The target is a nuclear transport factor 2 family protein from Longimonas sp., possibly a single domain of it, and the binder is a 68-residue minibinder. All structures and changes in binding here are computed; none is measured.

Target sequence: MHTLTQFAATLCSMALLLSFALTTPVKGQPIPEGVSAADAATPEAAQVLTAVDALFDAMRNRDGDAARAVLHPDARMTVVRADADTALPDVQTTDGFVDALESGDTPWNEPYFDPEVRIDGDLAHVWMFFQFYEGDTFSHCGSNSIQLLHDSNVWRITFIAYTHRTTDCRRE

Starting design: MRLDTPEELAAVYEEVAEKAERDGDPDADRRLEDLAIYIAAVAQSQNPGHVALAKQGIENLYREVMDR

Here is the predicted structure of the unmutated complex.
């Protein structure tokens, strides 16, 4: 039931091996290699992303119990709006997020791209570009910064900071 | 490498398993466990970034085994 071939993930490539012996490093390779994705592709990174997927699946299904299974009870989530007039970011708790998640029926669809996963023991961090849809209606895009902790064989999300914009969303 | 169908994913798994056995690879069990993690992500994740990372993991592992 995968339609993933319809998501055009653009991988940036760098041809770092060009001509090292004869010149200074070649610059201007226009399409970076997927070096970060290739170098970061480990089974541990895939398992961390399974925890992230559990949250986004819960959002798609508007399933508060599923969201609580992957969110730490004391998690915090905050948005950074480039065009906001306020100096202070809003901070949402797990309870606040779940209340919002359960308040409607329209799927929250958040495809993400180019994940960068860093792991040090029981700590993980994920950086990725995302798009957000309410059902089929485009809403916004940005970057997620997601912190996770591993405890009792479970990765749980402890903090999400994200940016919110309607330009530069890789829609055209 | 095409990794779009269950048949293609199964073929990669079988090919890696057969090569690792032929080579007497002491890490064969671990490699097949890792490969299963990636294949599950490609088959089940609805998130294009996760699928892309898992496909790259499959390609890296395949190359490591086949180039031994």
């Amino acid at each position: 039931m995968h339609t993933l071939t319809q998501f055009a993930a653009t991988l940036c490539s760098m041809a770092l091996l060009l001509s090292f012996a004869l010149t200074t490093p070649v610059k201007g390779q226009p399409i970076p290699e997927g070096v970060s994705a290739a170098d970061a592709a480990t089974p541990e990174a895939a398992q961390v992303l399974t925890a992230v997927d559990a949250l986004f699946d819960a959002m798609r299904n508007r399933d508060g119990d599923a969201a609580r299974a992957v969110l730490h009870p004391d998690a915090r989530m905050t948005v950074v709006r480039a065009d906001a007039d306020t100096a202070l970011p809003d901070v949402q708790t797990t309870d606040g997020f779940v209340d919002a998640l359960e308040s409607g029926d329209t799927p929250w669809n958040e495809p993400y791209f180019d994940p960068e996963v860093r792991i040090d023991g029981d700590l993980a961090h994920v950086w990725m570009f995302f798009q957000f849809y309410e059902g089929d209606t485009f809403s916004h895009c940005g970057s997620n910064s997601i912190q996770l902790l591993h405890d009792s064989n479970v990765w749980r999300i402890t903090f999400i900071a994200y940016t919110h914009r309607t330009t530069d969303c890789r829609r055209e | 490498m095409r990794l779009d169908t269950p048949e293609e994913l199964a073929a990669v798994y079988e090919e890696v398993a057969e090569k690792a056995e032929r080579d007497g690879d002491p890490d064969a069990d671990r490699r097949l466990e890792d490969l299963a993690i990636y294949i599950a992500a490609v088959a089940q994740s609805q998130n294009p970034g996760h699928v892309a990372l898992a496909k790259q993991g499959i390609e890296n592992l395949y190359r490591e085994v086949m180039d031994r």

The binder sits against a target helix and the loops beside it. From binder helix 2, D34, I37 and Y38 gather around target P43. In the following loop, S45 and N47 hydrogen-bond to target D53, and Q46 touches target R60. Binder helix 3 opens with P48 and G49 against the target's P111–F113 loop. Its H50 and L53 lie along the target helix, while Q56 and N60 reach target A38.

Each variant is compared with the reference, the best design so far. Swaps always name binder residues.

## Variant 1: D34E + Q56Y

With D34E + Q56Y, affinity for the target will probably decrease. Binder E34 rests on target P43 as the aspartate did. Y56 keeps target A38 but trades A41 for A37, and the pose shifts. The bulky ring may fit poorly among these alanines, though the two swaps cannot be separated. The starting design remains the reference.

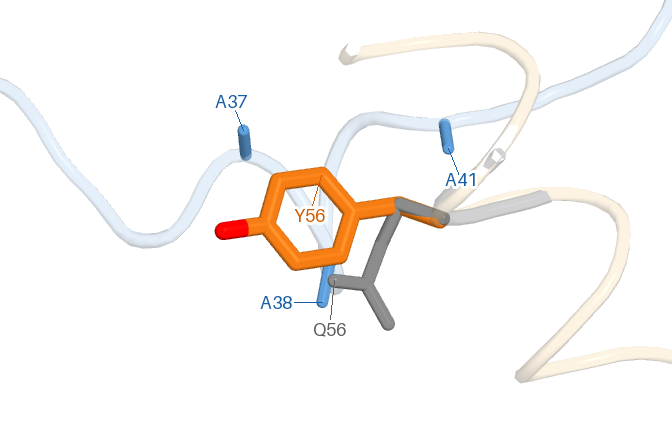
Q56Y near target A37, A38 and A41, with the old binder laid onto the new pose, the old side chain gray, the new one orange and target residues blue. These views use one predicted model apiece and draw its polar contacts as dashes; the text counts only contacts that most of the models share.

## Variant 2: L53M

Benchmarked against the reference, L53M is predicted to bind less well. Methionine keeps the leucine's contacts with target A41, A46 and L49 and adds A45, but the pose shifts and binder Q56 loses target A38. Compact, branched leucine may seat here better than a longer, more flexible chain. The swap is dropped.

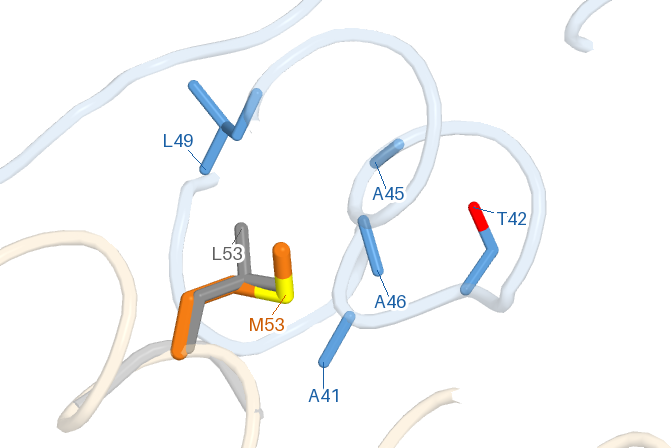
L53M among target A41, A45, A46 and L49, with the old binder laid onto the new pose.

## Variant 3: L53E

For L53E, predicted binding deteriorates sharply, and the binder can no longer be placed reliably. The leucine covered nonpolar target A41, A46 and L49. A carboxylate there would probably give up its water without finding a compensating partner. Leucine stays.

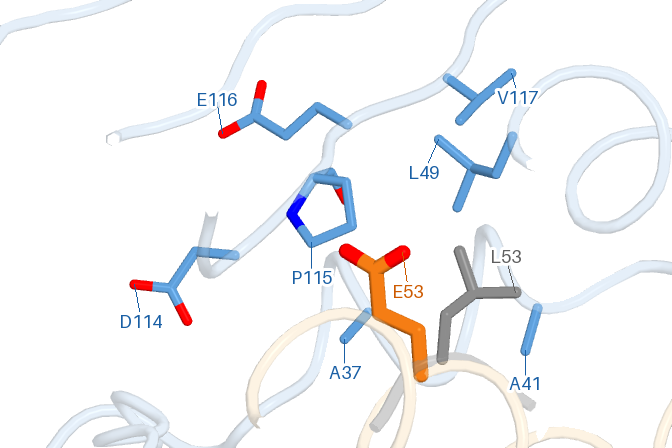
L53E laid onto the earlier design's pose, near target A37, A41, L49 and P115.

## Variant 4: Y38R

Y38R severely compromises computed affinity and leaves the binding arrangement uncertain. The tyrosine lay against target T42, P43 and A46 and hydrogen-bonded to the backbone of A41. Flexible, charged arginine is plausibly a poor substitute for a ring on this largely nonpolar surface. The reference stands.

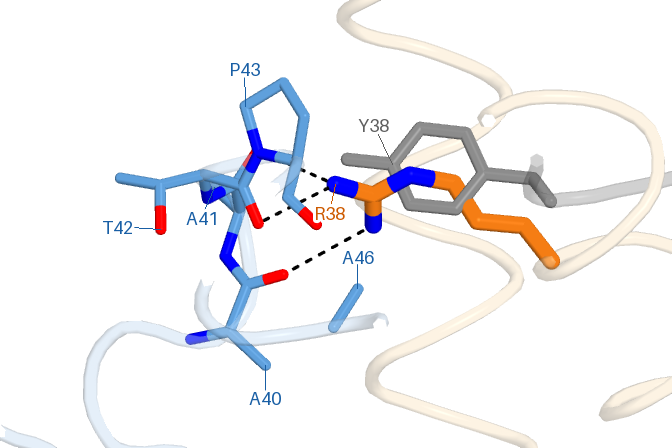
Y38R beside target A41, T42, P43 and A46.

## Variant 5: V51G

V51G, placed in the reference, shifts predicted binding unfavorably. Neither residue touches the target consistently, yet neighboring binder H50 loses target Y112. Glycine tends to destabilize helices, so the cost may come indirectly through a looser helix 3. Valine is retained.

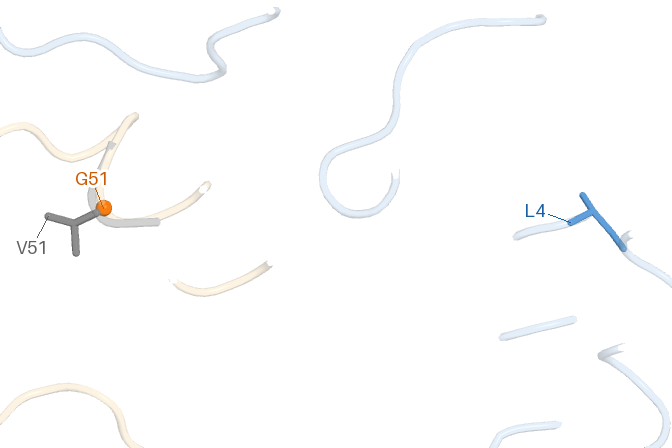
V51G shown with target L4.

## Variant 6: Q44L + P48G

The Q44L + P48G binder is likely much looser than the reference, and no dependable pose emerges. Binder Q44 had no lasting target contact, whereas P48 nestled against target P111 and F113. Glycine removes both that nonpolar ring and its backbone rigidity, a reasonable suspect, although Q44L may contribute. Neither swap is kept.

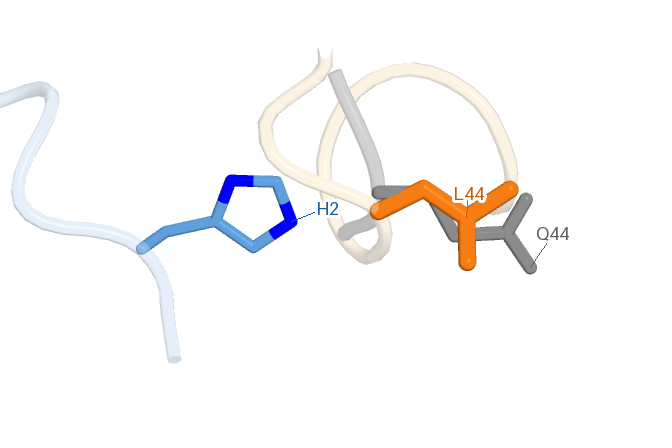
Q44L laid onto the earlier design's pose, with target H2.

## Variant 7: Y38F

With Y38F, affinity will probably increase. Removing the hydroxyl ends the hydrogen bond to the backbone of target A41, but the ring now packs against that residue while keeping T42, P43 and A46. The patch seems to value nonpolar cover over that bond, which also fits the arginine result. This variant becomes the reference.

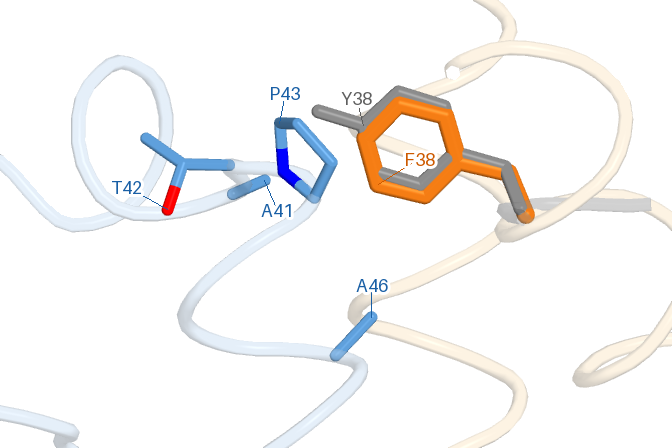
Y38F against target A41, T42, P43 and A46.

## Variant 8: N47Q

Set against the new reference, N47Q comes out far lower in predicted binding. The asparagine hydrogen-bonded to target D53 and touched Y112. The glutamine appears in a different pose altogether, bonding to target N61 and D63 and touching A66. These contacts describe a relocated binder without explaining why it moves. The swap is not carried forward here.

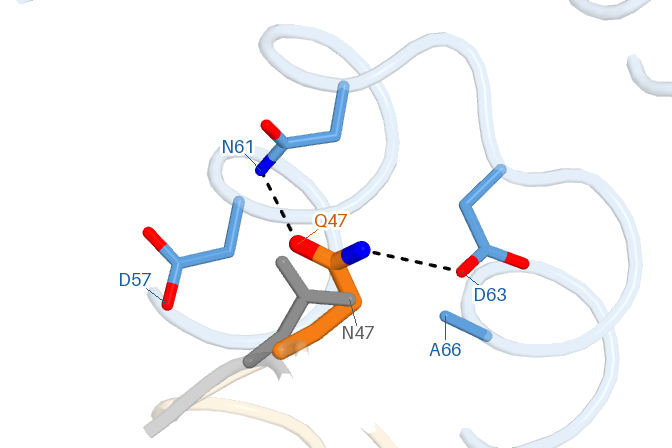
N47Q near target N61, D63 and A66, with the old binder laid onto the new pose.

## Variant 9: Q56R

For Q56R, predicted binding persists essentially unchanged. Arginine keeps target A41 but leaves A38, and binder N60 loses its hydrogen bond to the A38 backbone. These contacts at the edge of the interface appear to contribute little. The reference keeps Q56.

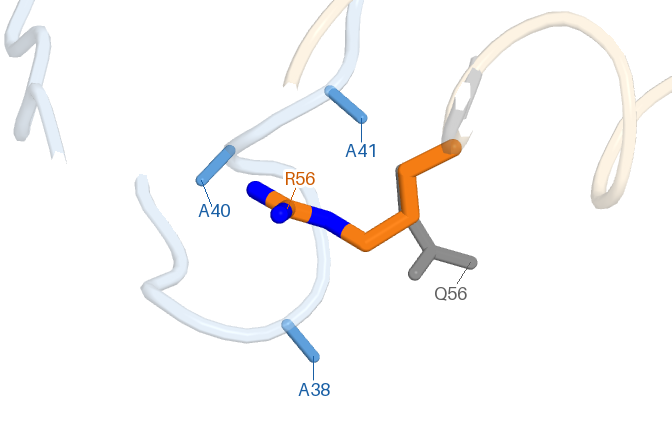
Q56R near target A38, A40 and A41.

## Variant 10: D34F + F38M

D34F + F38M greatly weakens modelled affinity, with no trustworthy placement on the target. Both original binder residues touched target P43, and F38 also covered A41, T42 and A46. Methionine is nonpolar but lacks the flat, rigid face that may matter here; the added bulk at 34 could also be responsible. Both swaps are discarded.

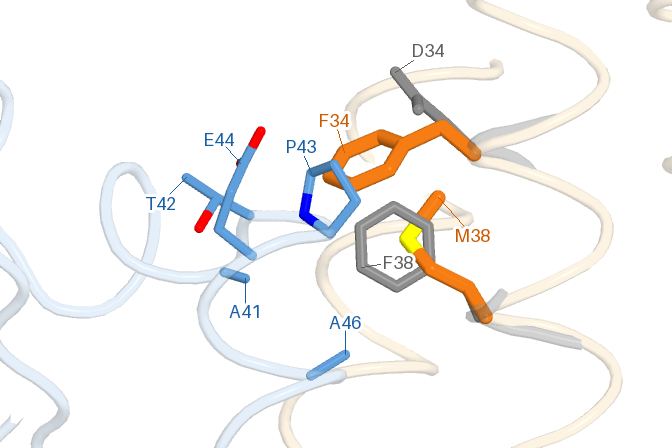
F38M and D34F laid onto the earlier design's pose, near target A41, T42, P43, E44 and A46.

## Variant 11: I37K

Introducing I37K moves predicted binding downward. Isoleucine rested on target P43 and Q47, while lysine finds no stable contact. Binder F38 also loses target A41, and binder H50 loses target Y112, suggesting that the branched nonpolar side chain helps seat the wider interface. Isoleucine stays.

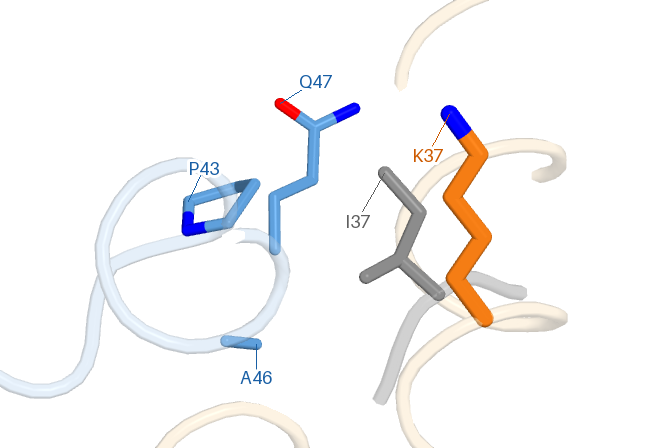
I37K beside target P43, A46 and Q47.

## Variant 12: I37V + H50N

The I37V + H50N binder is likely looser than the reference. Valine still touches target P43 but no longer reaches target Q47. Asparagine preserves the histidine's hydrogen bond to target D53 and its contact with L49, but loses T50, Y112 and the bond to the A46 backbone. Binder L53 picks up target A45. Either smaller side chain could account for the decline, and neither is kept.

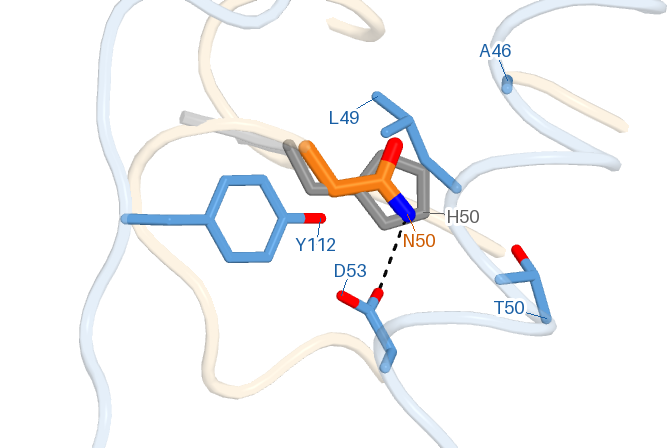
H50N among target A46, L49, T50, D53 and Y112.

## Variant 13: P48E + H50K

With P48E + H50K, affinity will probably fall steeply. Binder E48 loses target P111 and only grazes F113. Binder K50 forms a salt bridge with target D53 and a hydrogen bond to T50, but gives up Y112 and the A46 backbone. Binder L53 exchanges target L49 for A45. The new polar contacts apparently cannot repay the lost ring packing, and the reference holds.

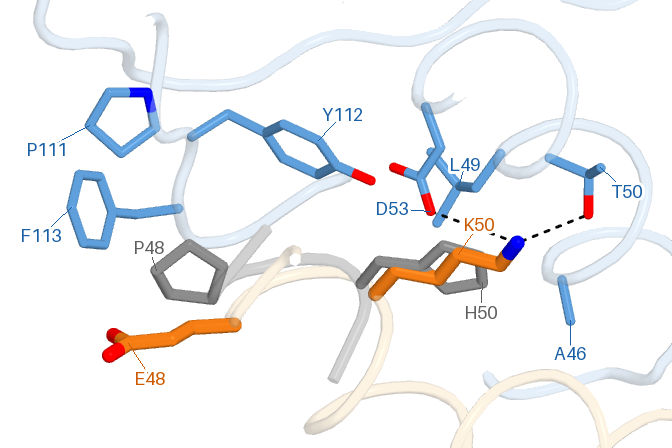
H50K and P48E with target A46, L49, T50, D53, P111, Y112 and F113.

## Variant 14: E33D + Q46K

Compared with the reference, E33D + Q46K is predicted to bind better. Binder position 33 has no sustained target contact before or after, and K46 lies against target R60 as the glutamine did. Binder N47 stops packing against target D53 but keeps its hydrogen bond. The contacts do not explain the gain, and neither swap can be credited alone. Both enter the reference.

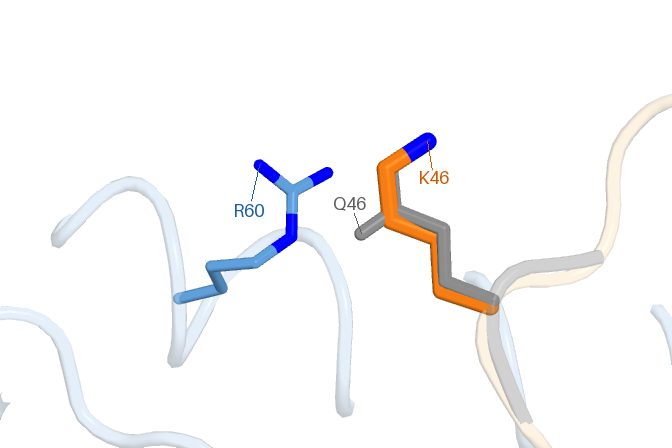
Q46K beside target R60.

## Variant 15: N47Q + Q56R

For N47Q + Q56R, predicted binding improves. Binder Q47 gives up the asparagine's hydrogen bond to target D53, instead bonding to the backbone of E110 and Y112 and packing against D53, P111 and Y112. Binder R56 leaves target A38 and only brushes A41, while binder N60 loses its bond to A38.

Earlier, N47Q alone was strongly unfavorable and Q56R alone neutral, both before D33 and K46 arrived. The glutamine's longer reach to the target loop is a plausible benefit, but one that seems to depend on the surrounding sequence. The pair is carried forward.

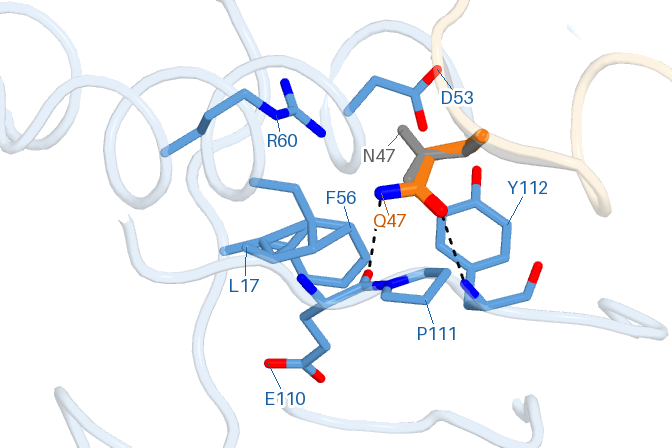
N47Q among target D53, E110, P111 and Y112, with the old binder laid onto the new pose.

## Variant 16: D34Y + H50R

D34Y + H50R substantially compromises predicted affinity. Binder Y34 still touches target P43. Binder R50 keeps the A46 backbone bond, adds a bond to target T50 and forms a salt bridge with D53, but loses Y112. The pose shifts, pulling binder I37 off target Q47 and binder F38 off target P43 and A46. Either larger residue may be prying helix 2 away. The reference is unchanged.

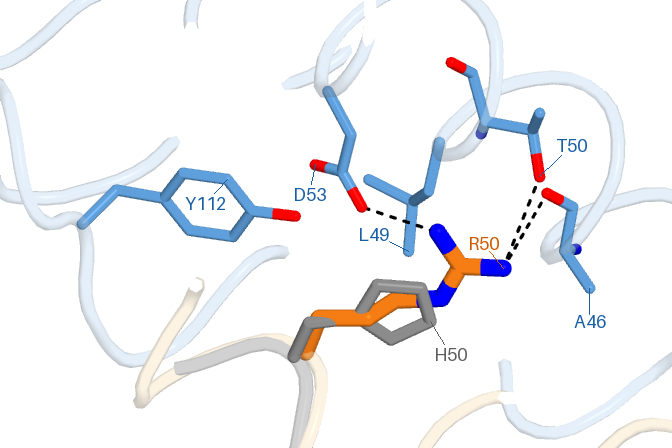
H50R among target A46, L49, T50, D53 and Y112, with the old binder laid onto the new pose.

## Variant 17: I37Y + L53Q

Placed in the reference, I37Y + L53Q shifts computed binding far in the unfavorable direction. Binder Y37 leaves target P43, touches target A46 and Q47, and hydrogen-bonds to T50. Binder Q53 keeps the leucine's neighbors and adds a bond to the target T42 backbone. Uncovering P43 or putting an amide in a nonpolar patch may cost more than these bonds return. Neither swap is adopted.

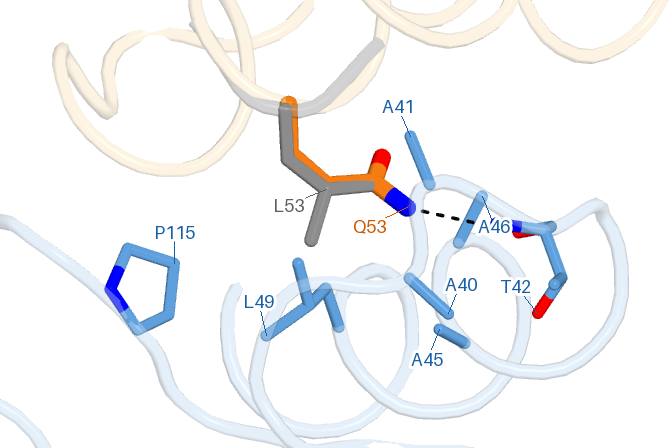
L53Q among target A41, T42, A45, A46 and L49.

## Variant 18: Q47K + G49S

The Q47K + G49S binder is likely far looser than the reference. Binder K47 keeps the bond to the target E110 backbone and gains F56, but loses P111 and the Y112 backbone bond. Binder S49 touches target Y112 and P115 without the glycine's backbone-to-backbone bond to Y112. As the pose shifts, binder P48 leaves target P111 and F113, and binder H50 trades Y112 for packing on A46. Even a small side chain at 49 may obstruct this close approach, though the lysine could share responsibility. Both are dropped.

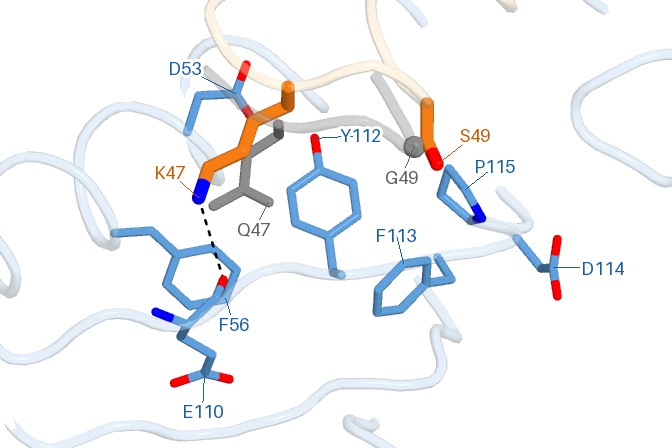
Q47K and G49S with target D53, F56, E110, Y112, F113 and P115.

## The final design

The best design overall is variant 15, carrying E33D + Y38F + Q46K + N47Q + Q56R. It is predicted to bind far better than the starting design, and its interface is modelled with confidence.

Final sequence: MRLDTPEELAAVYEEVAEKAERDGDPDADRRLDDLAIFIAAVAQSKQPGHVALAKRGIENLYREVMDR

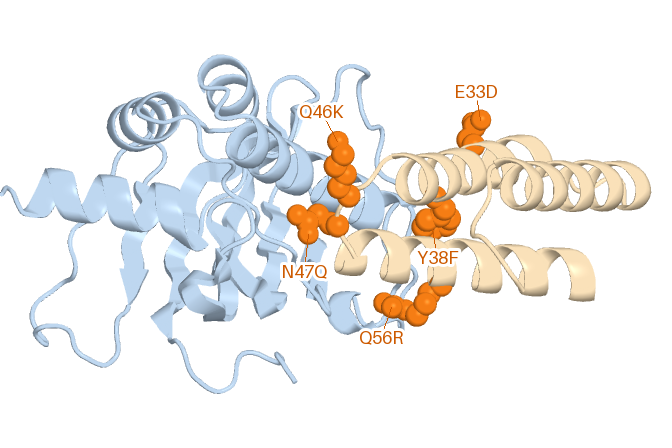
The whole final complex, with the target pale blue, the binder pale orange and side chains that differ from the start as orange spheres.

## What this target wants

The predictions favor close-fitting nonpolar side chains over the target's A41–L49 surface: isoleucine at binder 37, phenylalanine at 38 and leucine at 53. A charged residue at any of these positions lowers predicted binding, and even methionine at 53 falls short.

Around target D53 and the E110–F113 loop, they favor proline at binder 48 for packing, glycine at 49 for backbone approach, and histidine at 50, which combines hydrogen bonding with contact to target Y112. These preferences are less certain, since each position changed only alongside another swap. Binder S45 supplies a further bond to target D53. Glutamine at binder 47 reaches the loop backbone, but is favored only in the design that also carries D33, K46 and R56.

Binder 56 tolerates arginine, while every variant enlarging binder D34 fares worse, though never with that swap isolated. The predictions argue against glycine at binder 51, and against trading snug packing for an extra hydrogen bond or salt bridge.